# Minibinder design against a MarR family transcriptional regulator

This site on a MarR family transcriptional regulator posed a problem of mixed chemistry: its nonpolar surface lay among charged side chains. A proline sat in an acidic loop, and a helical stretch presented a tryptophan beside an aspartate and an arginine. A binder had to cover the rings while accommodating charges of both signs.

Target sequence: MSTNESDAPVHWLAPDEEQSWRAYLRMVTAVQVRTAHDLAELGLSEPDYEVLSTLSEHPEGTSTLHEQAAKMGWSRSRLSRHASRMEARELIRRAPDPNDGRGCLLVLTATGWDTLREAAPTHVASVRRHFVDRLTPDELAALHRIAEKLSEAP

Starting minibinder, 89 residues: MGFFYGILDLPREENIEKAREFFEVLERRIEEGLEEVGGRDPEIRRRLEEARKILEELKKEVEENASSSEFWYKILTLMEEVTAAIEEI

Predicted structure:
Amino acid sequence: MSTNESDAPVHWLAPDEEQSWRAYLRMVTAVQVRTAHDLAELGLSEPDYEVLSTLSEHPEGTSTLHEQAAKMGWSRSRLSRHASRMEARELIRRAPDPNDGRGCLLVLTATGWDTLREAAPTHVASVRRHFVDRLTPDELAALHRIAEKLSEAP
Amino acid sequence: MGFFYGILDLPREENIEKAREFFEVLERRIEEGLEEVGGRDPEIRRRLEEARKILEELKKEVEENASSSEFWYKILTLMEEVTAAIEEI
């Protein structure tokens, strides 16, 4: 095999490194599926909960559609369609963006605030059951250190 | 993926500043609601007066508790209660 800069040798993962990487992926999926299932029993999807919880971080319960989509890692069109479904359920409404005549704001309704308030205790219990309570204090502390290390940009 | 409880993922000082923004909005809405309802609906007035008492207690707690999930759930609960009361006027 000839090598040049485009053919540089691959530093493959060792077997234990590969096992750890795959276990991390399985853990993320498993926890997400279980917490999503618990939200679904309340009639909420994970994106529903994310929109509600993010809007509630502003005291007027509002965010531009653009900013909300960016926070979720979604396109604006994908979020706009999801927001229409949430609006049909009276969880949010749209309003004109006073700072951008072509944009809109998403605004929590009273039903949206109440839905979030009712859902939050169930979501906490879900996180406890599927994550926190299954770990020792040492394991939680190690996870926190790992998460801090890996969330920091290299 | 979404935030749990609407917890802000900010440094403590920024959480305190954010909570004070909530206090200003809550205080304004409560006072405007009390003026609008007057004596017409004693139950709505009682709810807004109770909300005002809770708000004052949260203000005393903010320096110590602004990074706490429980504290933010209390703010969320108060936002819901005030919004519902005003819509019923």

All structures and outcomes here were computed, and none was confirmed by experiment.

In the starting model, binder helix 2 faced the target loop. Its Phe22 lay against target Glu57, His58 and Pro59, while its Arg28 and Arg29 formed salt bridges with target Glu60. Binder helix 4, from Tyr73 to Glu87, ran along the target's helical surface between Ala110 and Pro121. Each variant was made from, and compared with, the best design at that point, called the parent.

1. M1N left predicted binding unchanged. Met1, at the binder's N-terminus, had rested against target Glu46, whereas the shorter, polar asparagine only grazed target Glu50. The original contact probably contributed little, and the starting design remained the parent.

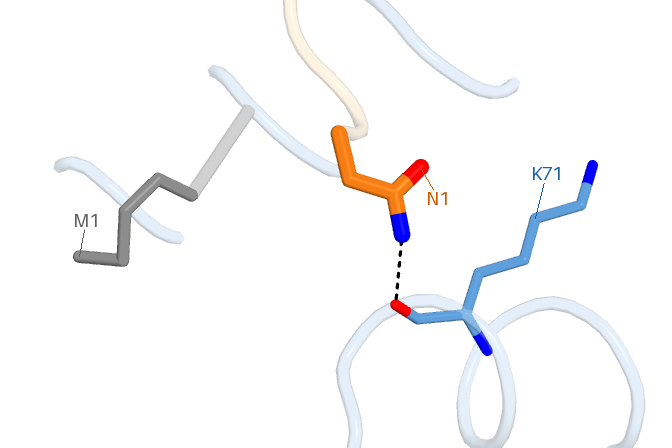
M1N near target Lys71, with the old binder laid onto the new pose, the old side chain gray, the new one orange and the target's residues blue. Throughout, dashed lines are the polar contacts of just the one model drawn; the text goes by what most predictions agree on, which may be fewer bonds.

2. G6H was predicted to be advantageous. Gly6 in binder helix 1 had scarcely reached target Glu57. Histidine lay against that glutamate and hydrogen-bonded to it through the backbone, and binder Tyr5 gained a backbone hydrogen bond to it too. The benefit may have come from better placement of the main chain as well as from the added side chain. G6H was carried forward.

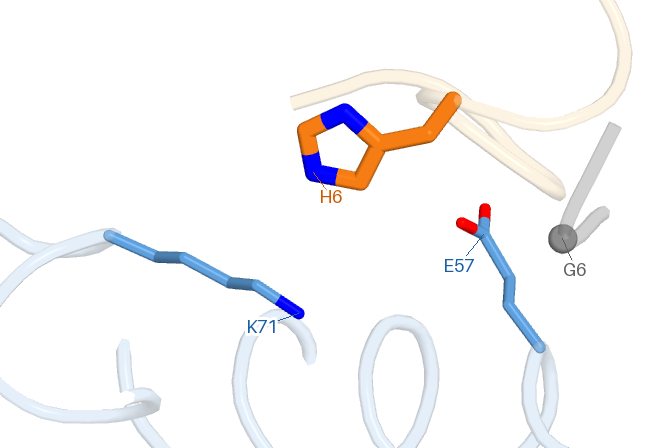
G6H with target Glu57 and Lys71, the old binder laid onto the new pose.

3. With E80R, predicted affinity fell. Glu80 in binder helix 4 had formed a salt bridge with target Arg117 while sitting close to the like charge of target Asp114. Arginine reversed the arrangement, pairing with Asp114 but approaching Arg117, and it no longer touched target Trp113. Binder Phe3 and Glu87 also lost their contacts. The mutation apparently exchanged one repulsion for another at the cost of packing, and it was dropped.

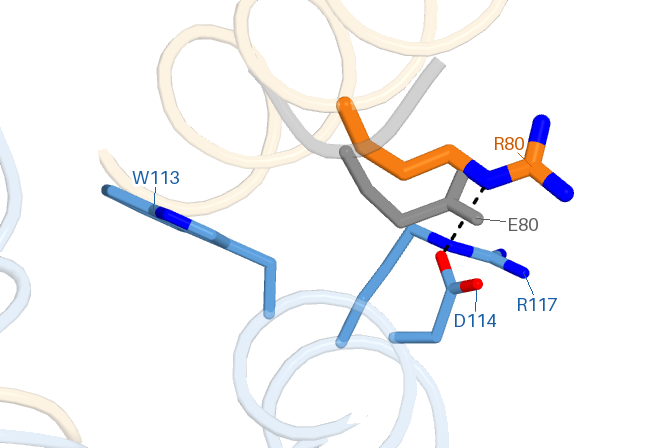
E80R with target Trp113, Asp114 and Arg117.

4. K18M and F22H together reduced predicted binding. Position 18 in binder helix 2 only brushed target Glu57 with either side chain. His22 stayed against target His58 and Pro59 and added a hydrogen bond to the backbone of target Ser56, but gave up the phenylalanine's contact with Glu57. A smaller, more polar ring may have covered the loop less well, although the two effects were not separated. Neither mutation was kept.

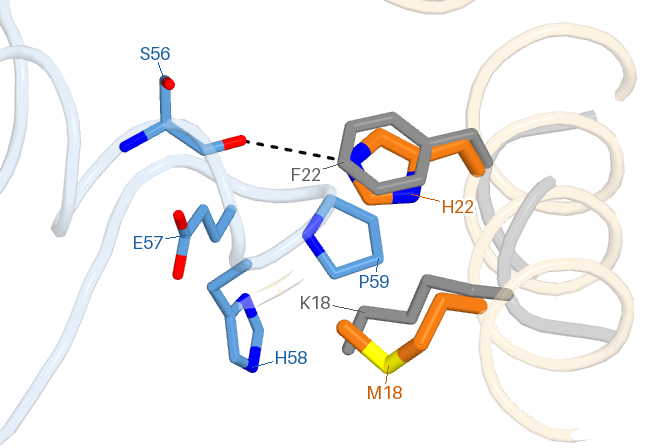
K18M and F22H with target Ser56, Glu57, His58 and Pro59.

5. Predicted affinity rose with E80Y. The tyrosine gave up the salt bridge to target Arg117 but still lay against target Trp113, Asp114 and Arg117, and it also reached Ala110. Among other gains, binder Glu87 formed a hydrogen bond to the Ala110 backbone. A neutral aromatic ring plausibly suited this spot because it could cover both charged neighbours and repel neither. E80Y joined G6H in the parent.

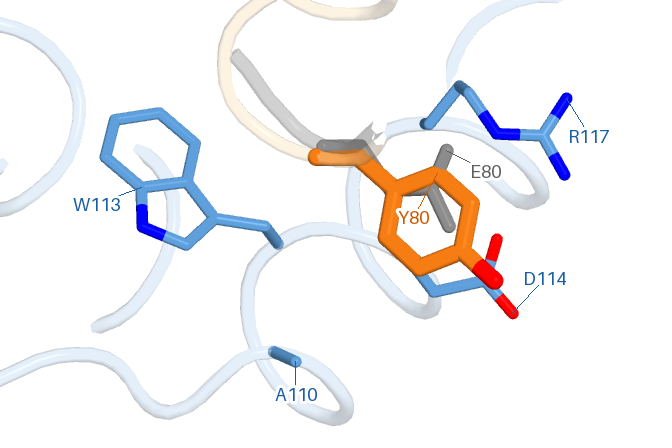
E80Y with target Ala110, Trp113, Asp114 and Arg117.

6. F3L was predicted to be tolerated. In the binder's N-terminal loop, leucine touched target Ala120 as phenylalanine had, suggesting that this small nonpolar patch did not require a ring. Binder His6 lost a hydrogen bond to target Glu57 without evident cost. The parent kept Phe3.

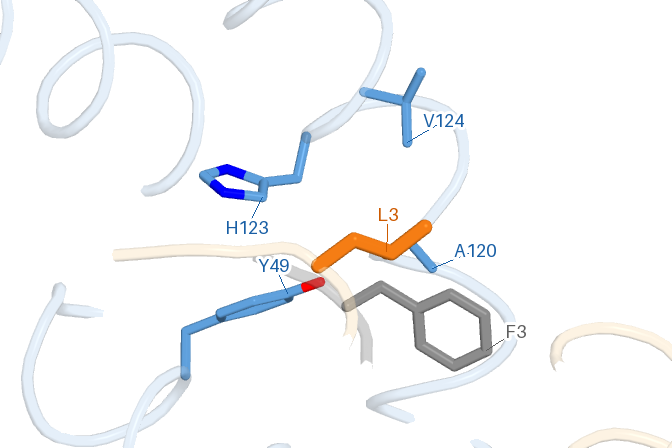
F3L with target Tyr49, Ala120, His123 and Val124.

7. Combining F22W with E87A made predicted affinity fall sharply. Tryptophan retained the loop contacts of binder Phe22 and extended to target Ser56 and Trp113. In helix 4, alanine lost both the packing and the hydrogen bond that Glu87 had made with target Ala110. The larger ring may have fitted poorly, the Ala110 contact may have been missed, or both. The pair was discarded.

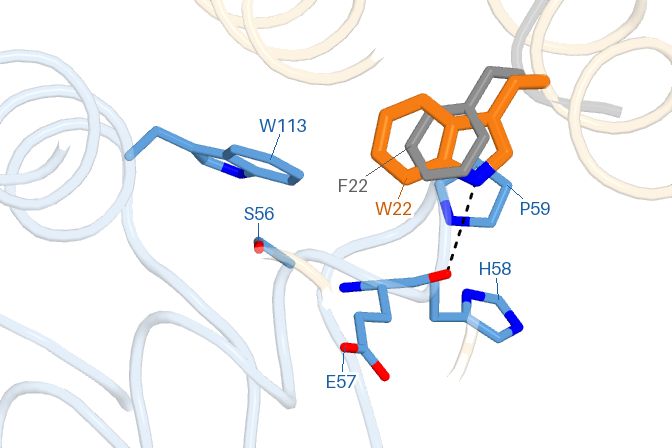
F22W with target Ser56, Glu57, His58, Pro59 and Trp113.

8. E21F was predicted to be damaging. Glu21 in binder helix 2 had only skimmed target Pro59, while phenylalanine settled against both His58 and Pro59. One turn along the helix, however, binder Val25 lost its contact with target Glu60. The bulky ring may have shifted how the helix met the loop, and it was not retained.

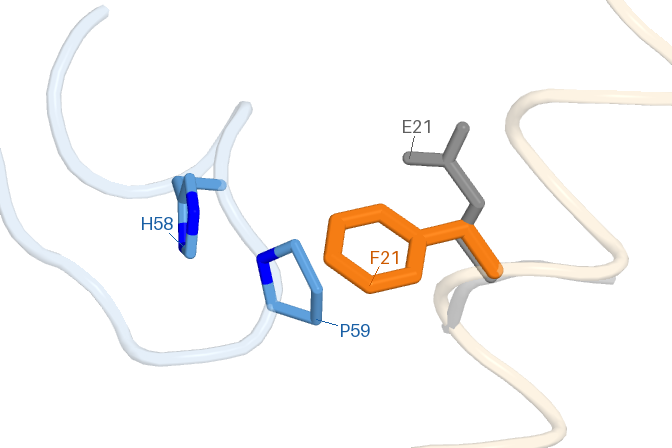
E21F with target His58 and Pro59.

9. E21I with T83I made no appreciable difference to predicted binding. Binder Ile21 stayed at the fringe of target Pro59, and Ile83 in helix 4 met target Ala110 and Trp113 as threonine had. The threonine hydroxyl therefore seemed dispensable. Elsewhere, binder Met79 gained contact with Pro59 while His6 and Glu87 lost hydrogen bonds, so small effects may have cancelled. The parent stayed the same.

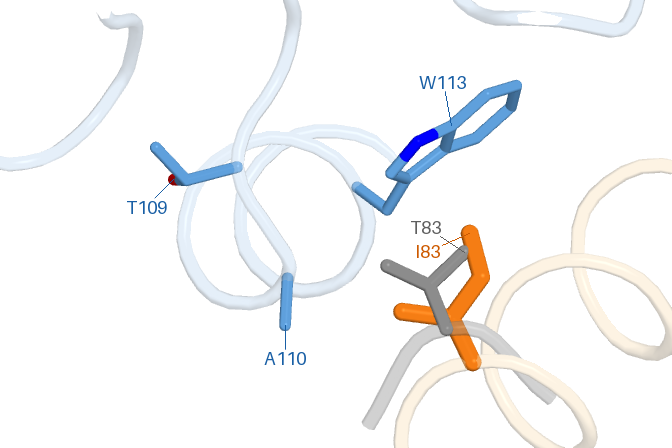
T83I with target Thr109, Ala110 and Trp113.

10. For R29A plus Y73M, predicted affinity decreased. Alanine removed the salt bridge from binder Arg29 to target Glu60. Binder Tyr73 had hydrogen-bonded to the backbone of target Arg117 and lain across Arg117, Ala120 and Pro121, whereas methionine reached only Pro121. Either loss could account for the result, and neither mutation went forward.

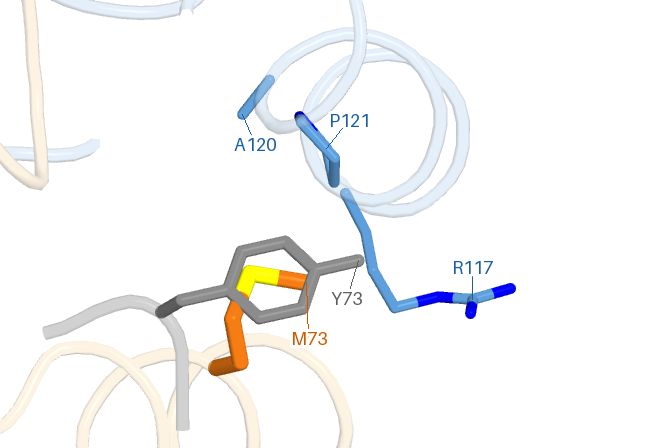
Y73M with target Arg117, Ala120 and Pro121.

11. Predicted binding was unchanged by E21L. Like glutamate and isoleucine before it, leucine made only glancing contact with target Pro59. This suggested that binder position 21 did not need its charge, and that the earlier cost of phenylalanine came from size or shape. Glu21 remained in the parent.

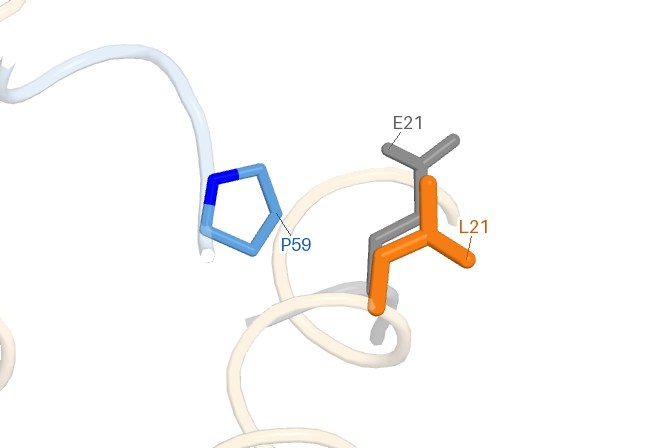
E21L with target Pro59.

12. Y80K reduced predicted binding. Lysine formed a salt bridge with target Asp114, but it lost the tyrosine's packing against target Ala110 and Arg117 and brought a positive charge near the latter. Binder Phe4 and His6 also lost contacts around target Glu57. As with arginine here, pairing with one charge apparently did not repay lost packing and repulsion from the other. Tyr80 was retained.

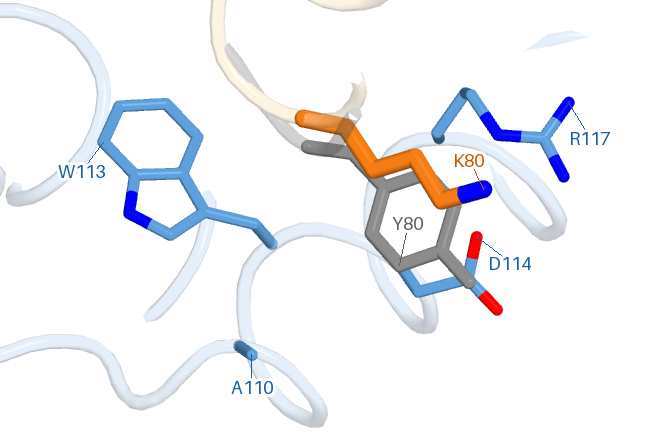
Y80K with target Ala110, Trp113, Asp114 and Arg117.

13. K18R together with R29P was predicted to be severely damaging. Binder Arg18 gained a hydrogen bond to the backbone of target Glu57, which lysine had hardly touched. Pro29 made no lasting contact, and target Glu60 lost its salt bridges to both binder Arg28 and Arg29. Proline lacks the amide hydrogen used in helical bonding and may have distorted helix 2, though it was not tested alone. Both mutations were dropped.

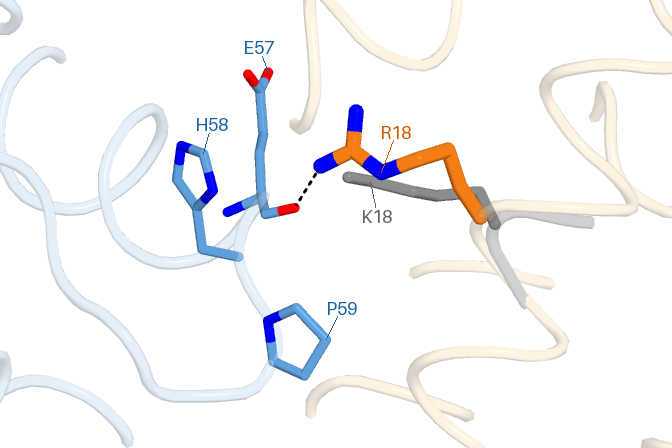
K18R with target Glu57, His58 and Pro59.

14. With R29Y and T83W, predicted affinity fell. Binder Tyr29 replaced the salt bridge to target Glu60 with a marginal contact. Binder Trp83 still met target Trp113 but no longer Ala110, and the hydrogen bond from binder Glu87 to Ala110 disappeared. Lost charge pairing and excess bulk were both plausible causes, and the parent was kept.

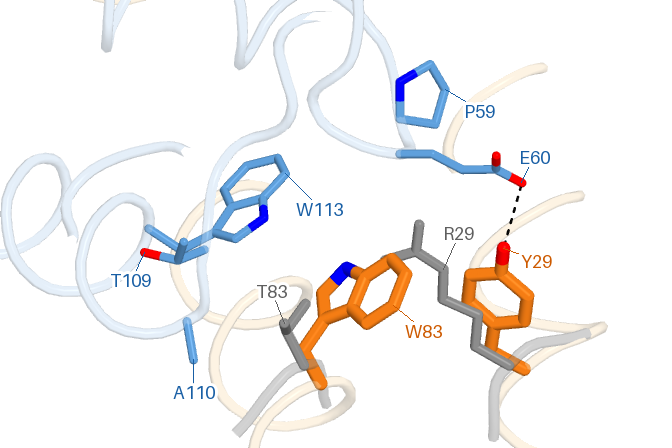
R29Y and T83W with target Pro59, Glu60, Thr109, Ala110 and Trp113.

15. Predicted affinity decreased with A84L. In binder helix 4, leucine made no more contact with target Ala110 than the faint one alanine had. Nearby, binder Glu87 lost both its packing and its hydrogen bond to Ala110. The larger side chain may have disturbed the seating of this end of the helix, and it was not adopted.

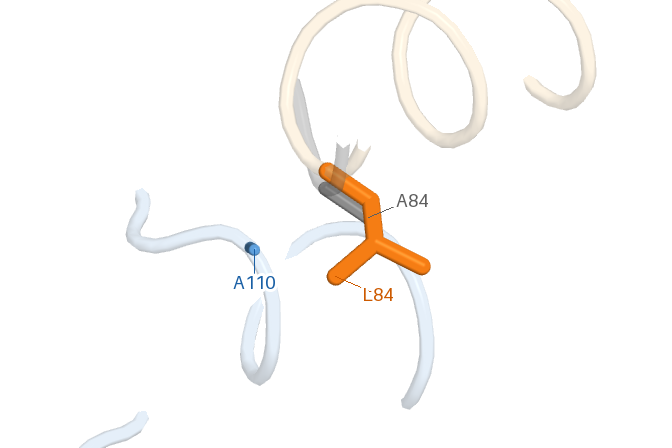
A84L with target Ala110.

16. A84Y greatly reduced predicted binding. Tyrosine likewise only grazed target Ala110, and binder Glu87 again lost its hydrogen bond. Contacts also shifted at binder Phe4, Tyr5 and His6, hinting at a wider change in pose. The local contacts did not explain the size of the loss, but the trend from alanine through leucine to tyrosine suggested a penalty for bulk. Ala84 stayed.

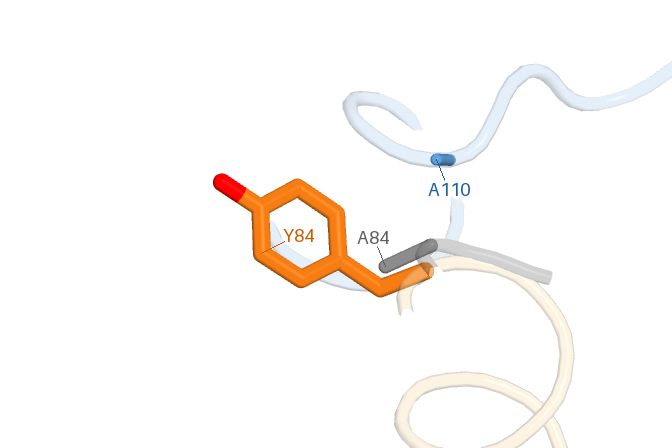
A84Y with target Ala110.

17. F22V caused a steep fall in predicted affinity. Where phenylalanine had spanned target Glu57, His58 and Pro59, valine reached only Pro59. Binder Arg29 also lost its salt bridge to target Glu60, and binder His6 a hydrogen bond to Glu57. This single mutation suggested that the ring both covered the loop and helped hold the surrounding polar contacts in register. The parent kept Phe22.

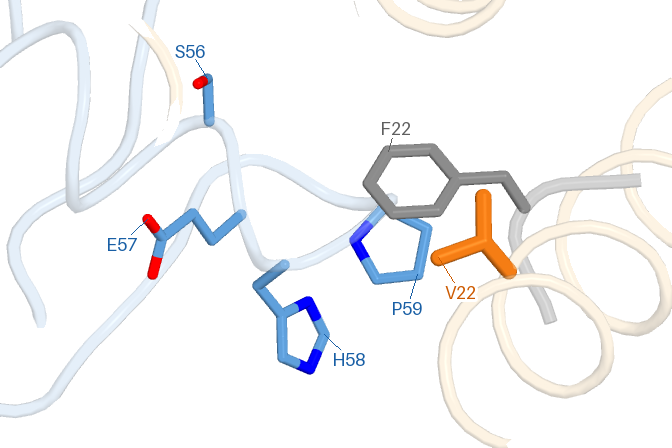
F22V with target Ser56, Glu57, His58 and Pro59.

18. H6S with L26A improved predicted binding. Binder Ser6 kept a hydrogen bond to target Glu57 without the histidine's packing or backbone bond. Position 26 in binder helix 2 had no persistent target contact as either leucine or alanine. A compact hydroxyl may have suited Glu57, or alanine may have altered the binder's own packing, but the contacts did not settle the cause. Both mutations were carried forward.

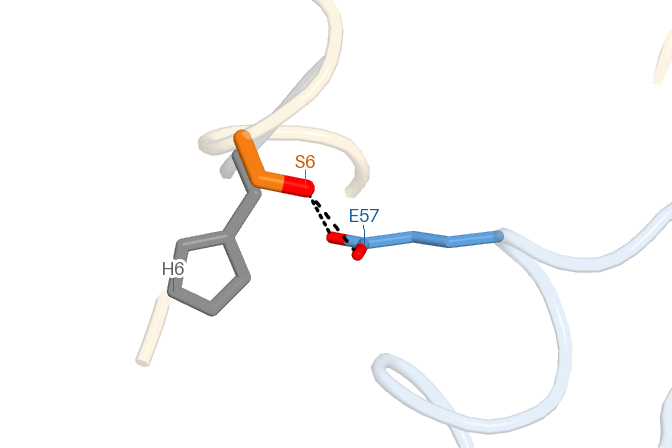
H6S with target Glu57.

The best design overall carried G6S, L26A and E80Y relative to the start. Its predicted binding was greatly improved, and its interface was modelled with confidence.

Final sequence: MGFFYSILDLPREENIEKAREFFEVAERRIEEGLEEVGGRDPEIRRRLEEARKILEELKKEVEENASSSEFWYKILTLMYEVTAAIEEI

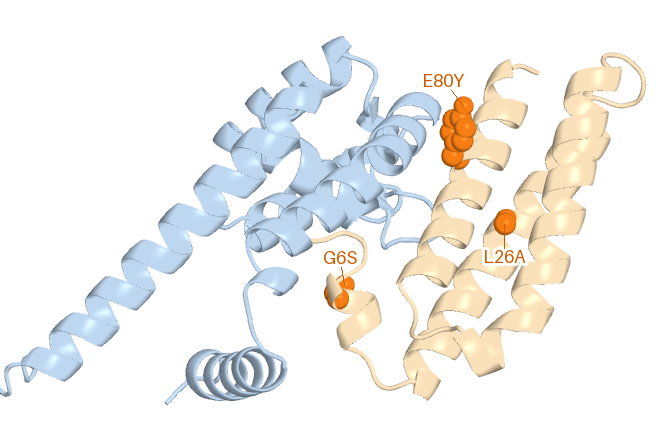
The whole final complex, with the target pale blue, the binder pale orange and the side chains that differ from the start as orange spheres.

At the target's acidic loop, the predictions favored phenylalanine at binder position 22, lying across target Glu57, His58 and Pro59, with binder Val25 alongside and Arg28 and Arg29 paired with target Glu60. Every variant that replaced Arg29 fared worse, though each carried a second mutation. Binder position 6 did best with a residue able to hydrogen-bond to target Glu57: histidine or, in combination with Ala26, serine.

On the target's helical surface, the predictions favored a neutral aromatic, tyrosine, at binder position 80, a modest side chain such as threonine or isoleucine at 83, and a small one at 84. Binder Tyr73 and Glu87 flanked this patch with hydrogen bonds to the target backbone, although neither was mutated alone. Binder Leu76 and Met79 supplied nonpolar cover for target Trp113 and were never varied.

The models disfavored positive charge at binder position 80, bulk at 84, phenylalanine at 21, a small side chain at 22 and, probably, proline within helix 2. Overall, they favored a binder that sat against both the loop and the helical surface, and a new contact seldom helped when established ones were lost with it.